Mutational analysis of a nanobody modelled against a Halobacillus HPr domain-containing protein

The starting design is a 126-residue nanobody that lays its long CDR3 along the C-terminal strand of the target, an HPr domain-containing protein from Halobacillus.

Target sequence: MEVTRMEELSSYQLHLHQPLQTNQVMKLYKLVSKSNQNVYVHQNHLIADSGHLPKLMSFFLLMDINEPLVMIIDGEEVEQTFQEIESSWKDNIAEANCRRRYTDSIINSNSSIFV

Starting nanobody: QVQLVESGGGPVEAGGSLRLSCAASGRTDDVYRFAWFRQAPGKEREFLSVLRLRGGSTSIADSVKGRFTMSRDPAKITVYLQMNGLKPEDTAVYYCAARRFVPDPSSGKVLLKYDWGQGTQVTVSS

Here is the predicted structure of the unmutated complex.
């Protein structure tokens, strides 16, 4: 019997009522750097790989606090990772919800998809 | 953009082996995953395998599991497809693909987009 960990891609939407502090952004970077997960943050034209610190810091400096932030998490145990981030940012988050979840079969299809 | 160049295709006898290479250049630091697909005449492109750059894990489609293996050269931005036990039904154009997250300003969403190589022909004779 084969034991298989489920990989998935999930997209989350967050509204922040105040800007993140540097230590909160650093915690996201460190969490991603220790994992096999991909975590992207996105708003309008901006996108950053959370494992790339200069791009991540620039993202949070440039983002519009009045617009939603999208976080895309890919790998194993995606929901646990999101819960850790949400807990770290709890005082800054006004609202958070999961938008979409995708299985690997959908991700590996020959089509481009919106996430 | 990522430019992808496949090589290593050609004629091979049934039961034989072939190793395809895919050299990537351009904005390769934005690549989320690499994949191999194939397309036989008159058919849609068929997913074969994916390589995840974080962690280095691979997945192989059931139709070729046990015969095909995907790998990368850690010193280069090159991915490989090792094909063993080749059959005439494996005859197809084989494509390398890179997948990236691309913001779409008009919709405000993110597109998970493929960049494709030109393909390399594999022909398996009986």
């Amino acid at each position: 019997m084969e034991v298989t960990r489920m990989e998935e891609l999930s997209s989350y939407q967050l509204h922040l009522h105040q800007p993140l502090q540097t230590n909160q952004v650093m915690k996201l970077y460190k969490l991603v750097s220790k994992s096999n997960q991909n975590v992207y943050v996105h708003q309008n034209h901006l996108i950053a790989d959370s494992g790339h610190l200069p791009k991540l810091m620039s993202f949070f400096l440039l983002m519009d606090i009045n617009e939603p932030l999208v976080m895309i998490i890919d790998g194993e145990e995606v929901e646990q990772t999101f819960q850790e981030i949400e807990s770290s940012w709890k005082d800054n988050i006004a609202e958070a919800n999961c938008r979409r979840r995708y299985t690997d079969s959908i991700i590996n299809s020959n089509s481009s998809i919106f996430v | 953009q990522v430019q992808l160049v496949e090589s290593g295709g050609g004629p091979v006898e049934a039961g034989g082996s072939l190793r395809l290479s895919c050299a990537a250049s351009g904005r390769t630091d934005d690549v989320y995953r690499f994949a191999w697909f194939r397309q036989a005449p008159g058919k849609e492109r068929e997913f074969l395998s994916v390589l995840r750059l974080r962690g280095g894990s691979t997945s192989i489609a059931d139709s070729v599991k046990g015969r095909f293996t995907m790998s990368r050269d850690p010193a280069k931005i090159t991915v490989y497809l090792q094909m063993n036990g080749l059959k005439p039904e494996d005859t197809a154009v084989y494509y390398c693909a890179a997948r990236r997250f691309v913001p779409d300003p008009s919709s405000g969403k993110v597109l998970l987009k493929y960049d494709w190589g030109q393909g390399t022909q594999v022909t398996v004779s009986s």

Numbering is sequential along each chain and follows no antibody scheme. Binder V110 and L112 form backbone hydrogen bonds with target V115 and I113, while binder F101 rests against target L9, Y40, I72 and V115. CDR1 and CDR2 supply mostly polar contacts, including salt bridges to target E7, K55, D74 and D104. All structures and binding effects described here are computed, and none has been tested experimentally. Each round mutates the best design so far, called the parent sequence, and is compared with it.

Round 1 introduces R54L, which is predicted to bind much more weakly. This CDR2 arginine hydrogen-bonds to the backbone of target V32, S35 and Q37, whereas leucine only touches target N38. The site probably needs a long hydrogen-bond donor that can reach backbone carbonyls. The parent sequence is retained.

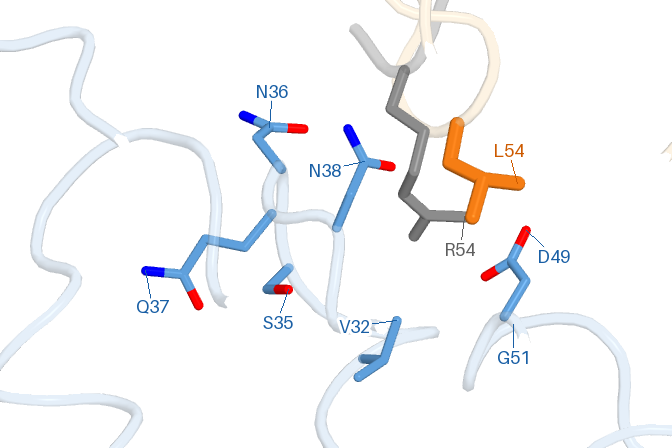
R54L near target V32, S35, Q37 and N38, with the old side chain gray, the new one orange and target residues blue. Here and below, any dashes link polar atoms that lie close in one sampled model; the text goes by what most predictions agree on, which may be fewer bonds.

In round 2, R33Y+G55H+G108L makes the modelled interface deteriorate sharply, and the mutations are dropped. In CDR1, tyrosine trades salt bridges with target D74 and D104 for contact with target I107. Binder H55 reaches the backbone of target S35 and Q37 as binder R54 loses its bond to S35, and binder L108 meets target P68 and V70. No single mutation can be blamed.

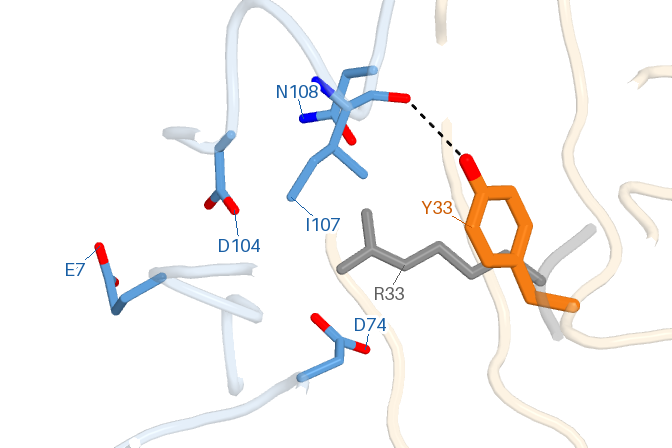
R33Y with target D74, D104, I107 and N108.

Round 3 tests R52T, and predicted binding is far weaker. The CDR2 arginine forms salt bridges with target E7 and D104, while the short, neutral threonine only grazes target N36 and N38. Losing a positive charge at this acidic patch is the likely cause. The parent sequence stands.

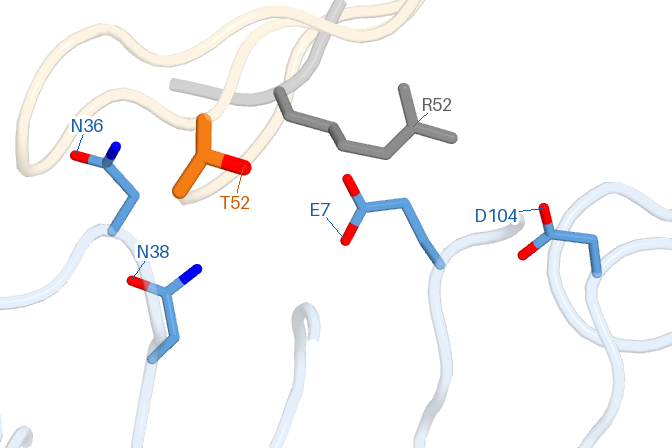
R52T with target E7, N36, N38 and D104.

With R33V in round 4, the modelled interface improves. Valine gives up the salt bridges to target D74 and D104 and hardly reaches target N38, and binder D29 and D30 lose their pairing with target K55. Binder R52, however, gains hydrogen bonds to target N38 and the D74 backbone. A smaller neighbour may let R52 settle better, although the contacts do not fully explain the gain. This variant becomes the parent sequence.

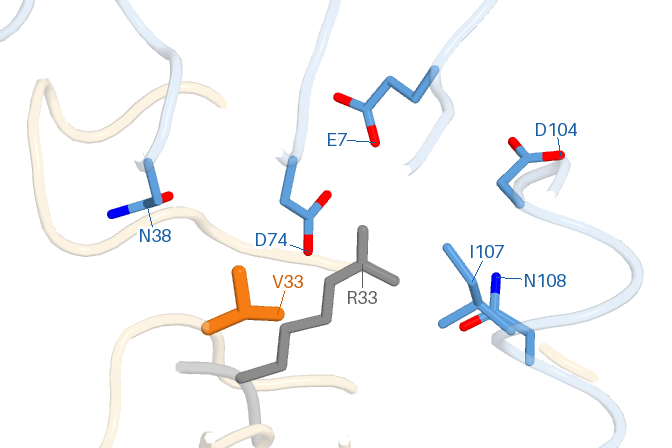
R33V with target N38, D74, D104 and N108.

Round 5 combines V110A+L111W+Y114I in CDR3, leaving predicted binding essentially unchanged. Alanine loses contact with target I47, I72 and V115, tryptophan extends from target F114 onto S112 and I113, and isoleucine exchanges a hydrogen bond to target N108 for packing against S111 and I113. Backbone pairing survives, and the side-chain gains and losses may cancel. The set is not adopted.

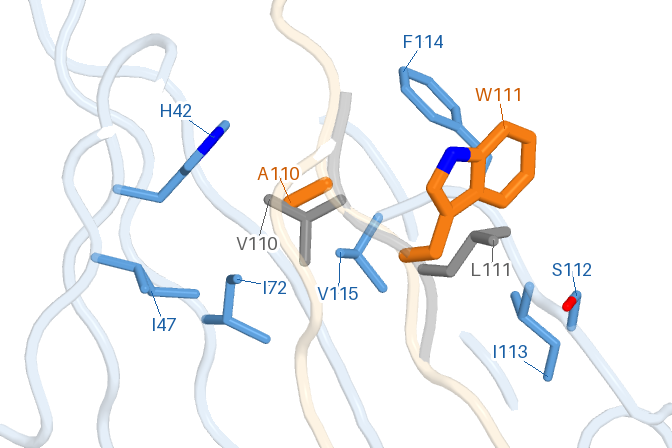
V110A and L111W with target H42, I47, I72 and S112 through V115.

R52Y+S57L+V110Y, in round 6, is predicted to bind more weakly and is discarded. Binder Y52 hydrogen-bonds to target E7 and D74 but cannot replace the arginine's salt bridges to them. Binder position 57 shifts from target N36 to E76, and binder Y110 loses packing against target I72 and V115. The lost charge fits round 3, though its effect is not isolated here.

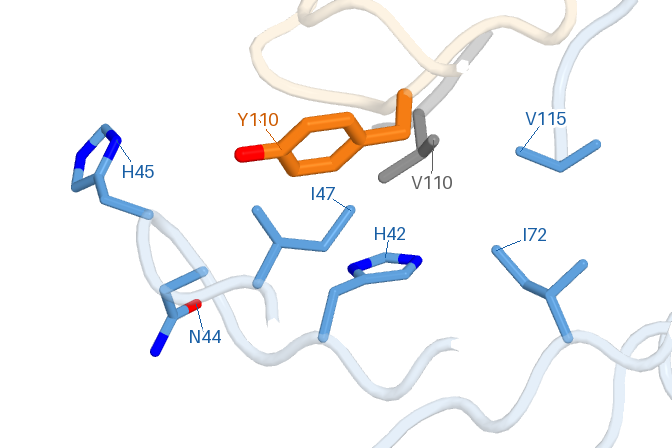
V110Y with target H42, I47, I72 and V115.

Round 7 brings F101I+V110A+Y114I, and the modelled interface improves. Binder I101 keeps target Y40 and I72 while releasing L9 and V115. Binder A110 and I114 preserve their backbone pairing, and binder P105 and G108 gain backbone hydrogen bonds with target H45 and H42. The contrast with round 5 suggests that a smaller residue at 101 helps seat CDR3, but the variants also differ at 111. All three mutations enter the parent sequence.

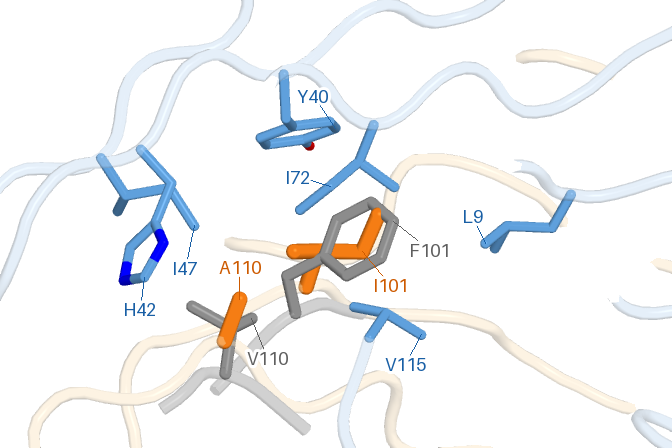
V110A and F101I with target L9, Y40, H42, I47, I72 and V115.

In round 8, R99N+P105A+L112V is predicted to bind far more weakly. Asparagine abandons the salt bridge with target D74 for contacts with target I106 and I107, alanine loses the bond to target H45, and valine no longer reaches target L9. Several binder residues now meet target I106, suggesting a rearranged interface. None of these CDR3 mutations is kept.

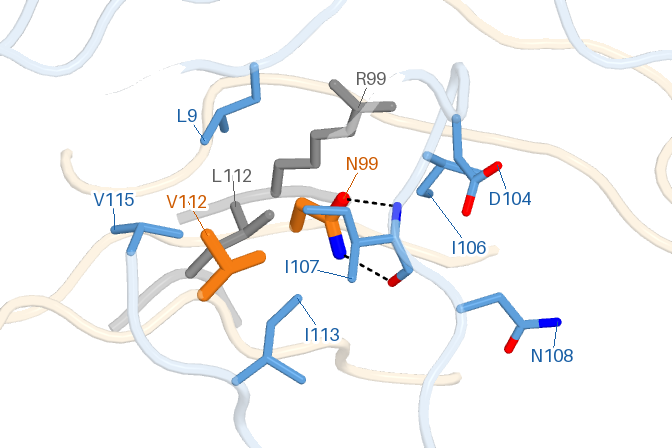
L112V and R99N with target L9, I106, I107, I113 and V115.

Round 9 applies R52K+S59V+I101W, and the modelled interface deteriorates markedly. Lysine retains only a hydrogen bond to the target D74 backbone, losing both salt bridges and the bonds to target N36 and N38. Binder V59 stays peripheral, while W101 adds contact with target V115 as CDR3 loses its bonds to target H42 and H45. Charge alone may not suffice at 52, though bulk at 101 could also contribute. The parent sequence is retained.

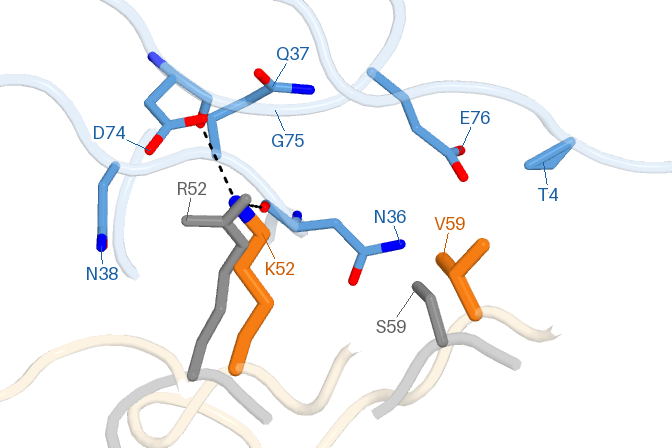
R52K and S59V with target N36, N38, D74 and E76.

R99P alone, in round 10, gives much weaker predicted binding and is dropped. The salt bridge with target D74 disappears, proline merely brushes target I107, and binder I114 loses its packing there. Together with round 8, this suggests that the arginine anchors CDR3, although proline may also distort the loop.

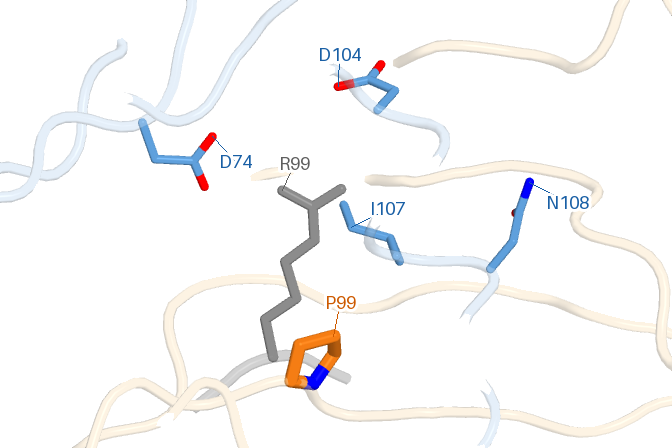
R99P with target D74, D104 and I107.

Round 11 tests S107D, with no appreciable change in predicted binding. Both serine and aspartate lie at the fringe of the interface near target H45, so the added charge probably has little to engage. The parent sequence keeps serine.

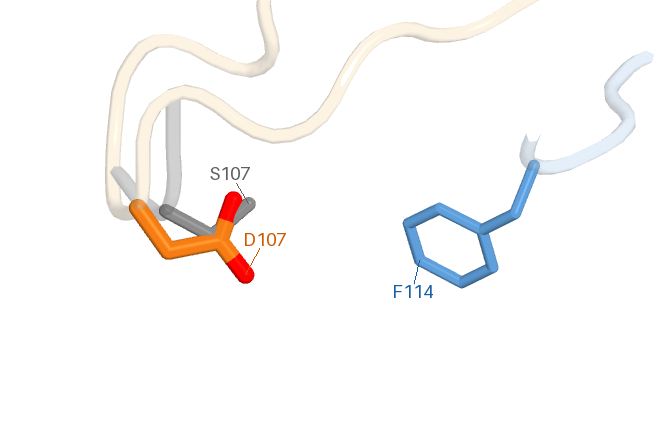
S107D with target F114.

For D30N+V50I+L112M in round 12, the modelled interface is comparable to that of the parent sequence, which stays. Binder position 30 remains marginal near target Y40, and I50 moves against target E7. Methionine preserves the leucine's contacts with target L9 and I107 and adds packing on I113, apparently serving as an equivalent hydrophobic filler.

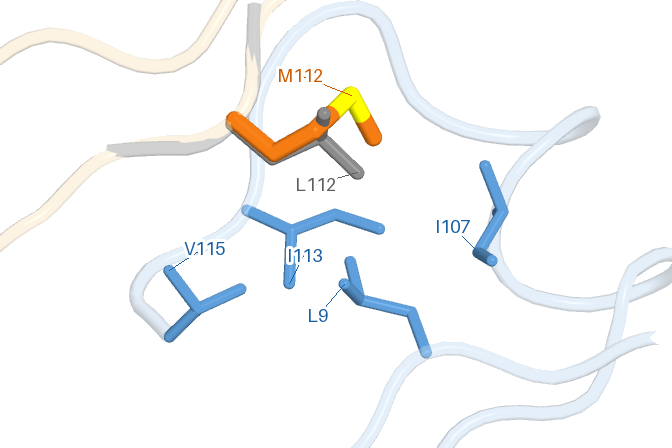
L112M with target L9, I107 and I113.

In round 13, L111V leaves predicted binding about level and is not carried forward. Valine rests against target F114 as leucine does, suggesting that a shorter side chain suffices there.

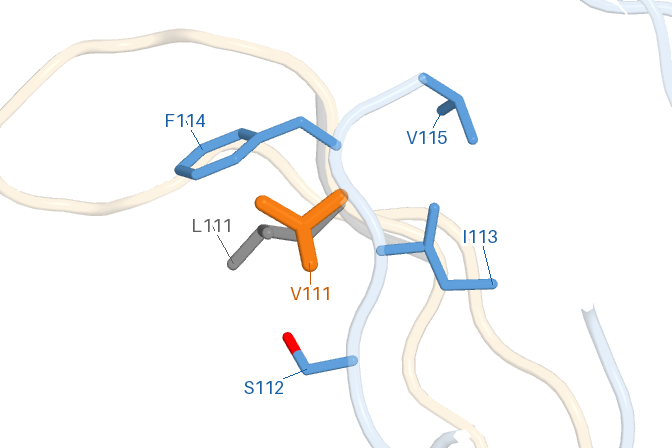
L111V with target S112 through V115.

Round 14 places L111E at the same position, and predicted binding again holds steady. Glutamate keeps contact with target F114 and hydrogen-bonds to target S112, while CDR3 loses its bonds to target H42 and H45. Tolerance of a charge suggests a partly exposed site. Leucine is retained.

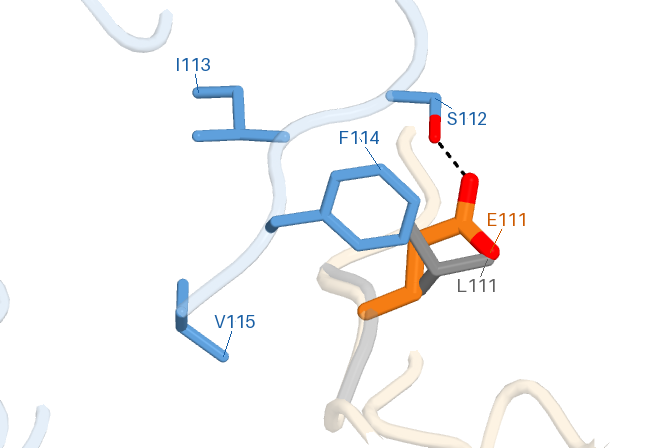
L111E with target S112 and F114.

V33R+A110V+L111W, in round 15, is predicted to bind more tightly and becomes the parent sequence. Binder R33 forms salt bridges with target E7 and D104, rather than the original D74 and D104. Valine restores packing against target I72 and V115, and tryptophan covers target I113 as well as F114. Credit cannot be divided among them, but the contrast with round 4 suggests that the value of R33 depends on its surroundings.

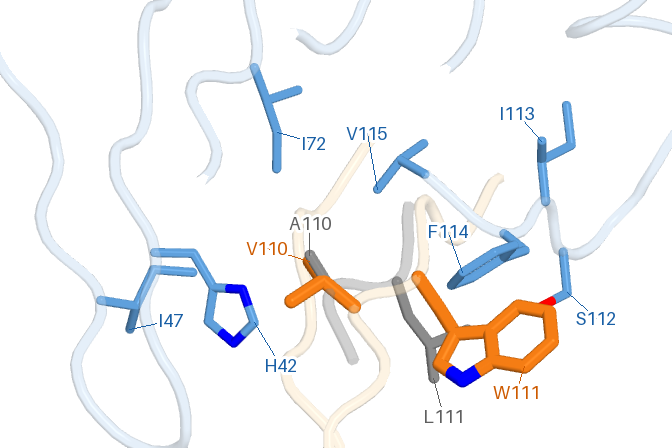
A110V and L111W with target H42, I72, I113, F114 and V115.

Round 16 introduces S59I, and the modelled interface neither improves nor deteriorates. The CDR2 serine scarcely reaches target R5, whereas isoleucine lies against target E7 and E76. Hydrophobic contact with these acidic residues probably offers little, and serine stays.

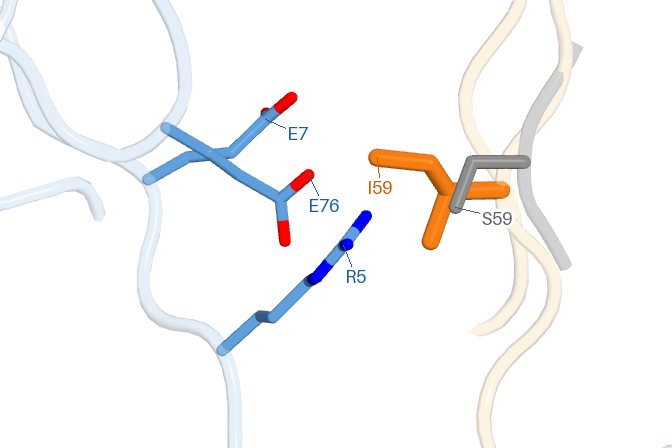
S59I with target R5, E7 and E76.

The best design overall comes from round 15. It has a confidently modelled interface and is predicted to bind much more tightly than the start. Because positions 33 and 110 have reverted, its net difference is F101I+L111W+Y114I.

Final nanobody: QVQLVESGGGPVEAGGSLRLSCAASGRTDDVYRFAWFRQAPGKEREFLSVLRLRGGSTSIADSVKGRFTMSRDPAKITVYLQMNGLKPEDTAVYYCAARRIVPDPSSGKVWLKIDWGQGTQVTVSS

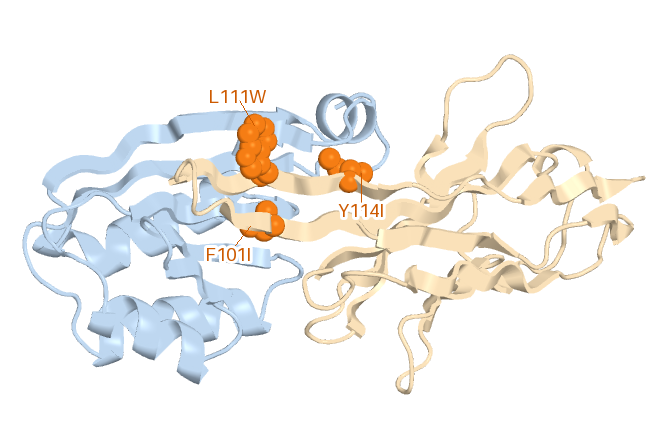
The final complex, with the target pale blue, the binder pale orange and side chains that differ from the start as orange spheres.

The predictions favor a binder that combines arginine anchors with a CDR3 paired along the target's C-terminal strand. Binder R52 and R99 engage the acidic patch formed by target E7, D74 and D104, while binder R54 bonds to the backbone of target V32 and Q37 and pairs with target D49. Replacing these arginines is best avoided, since every variant that does so has weaker predicted binding. Arginine at binder position 33 can join the acidic patch, but its benefit depends on context.

In CDR3, the models favor keeping the backbone bonds from binder positions 110, 112 and 114 to target V115, I113 and S111. The preferred side chains are moderately sized and hydrophobic: isoleucine at 101 against target Y40 and I72, valine at 110, leucine or methionine at 112, and isoleucine at 114. Tryptophan at 101 and tyrosine at 110 warrant caution, although each appears only alongside a replacement of R52. Binder position 111 accepts varied side chains over target F114, with tryptophan in the best design, and the mutations tried at peripheral positions 59 and 107 offer no predicted gain.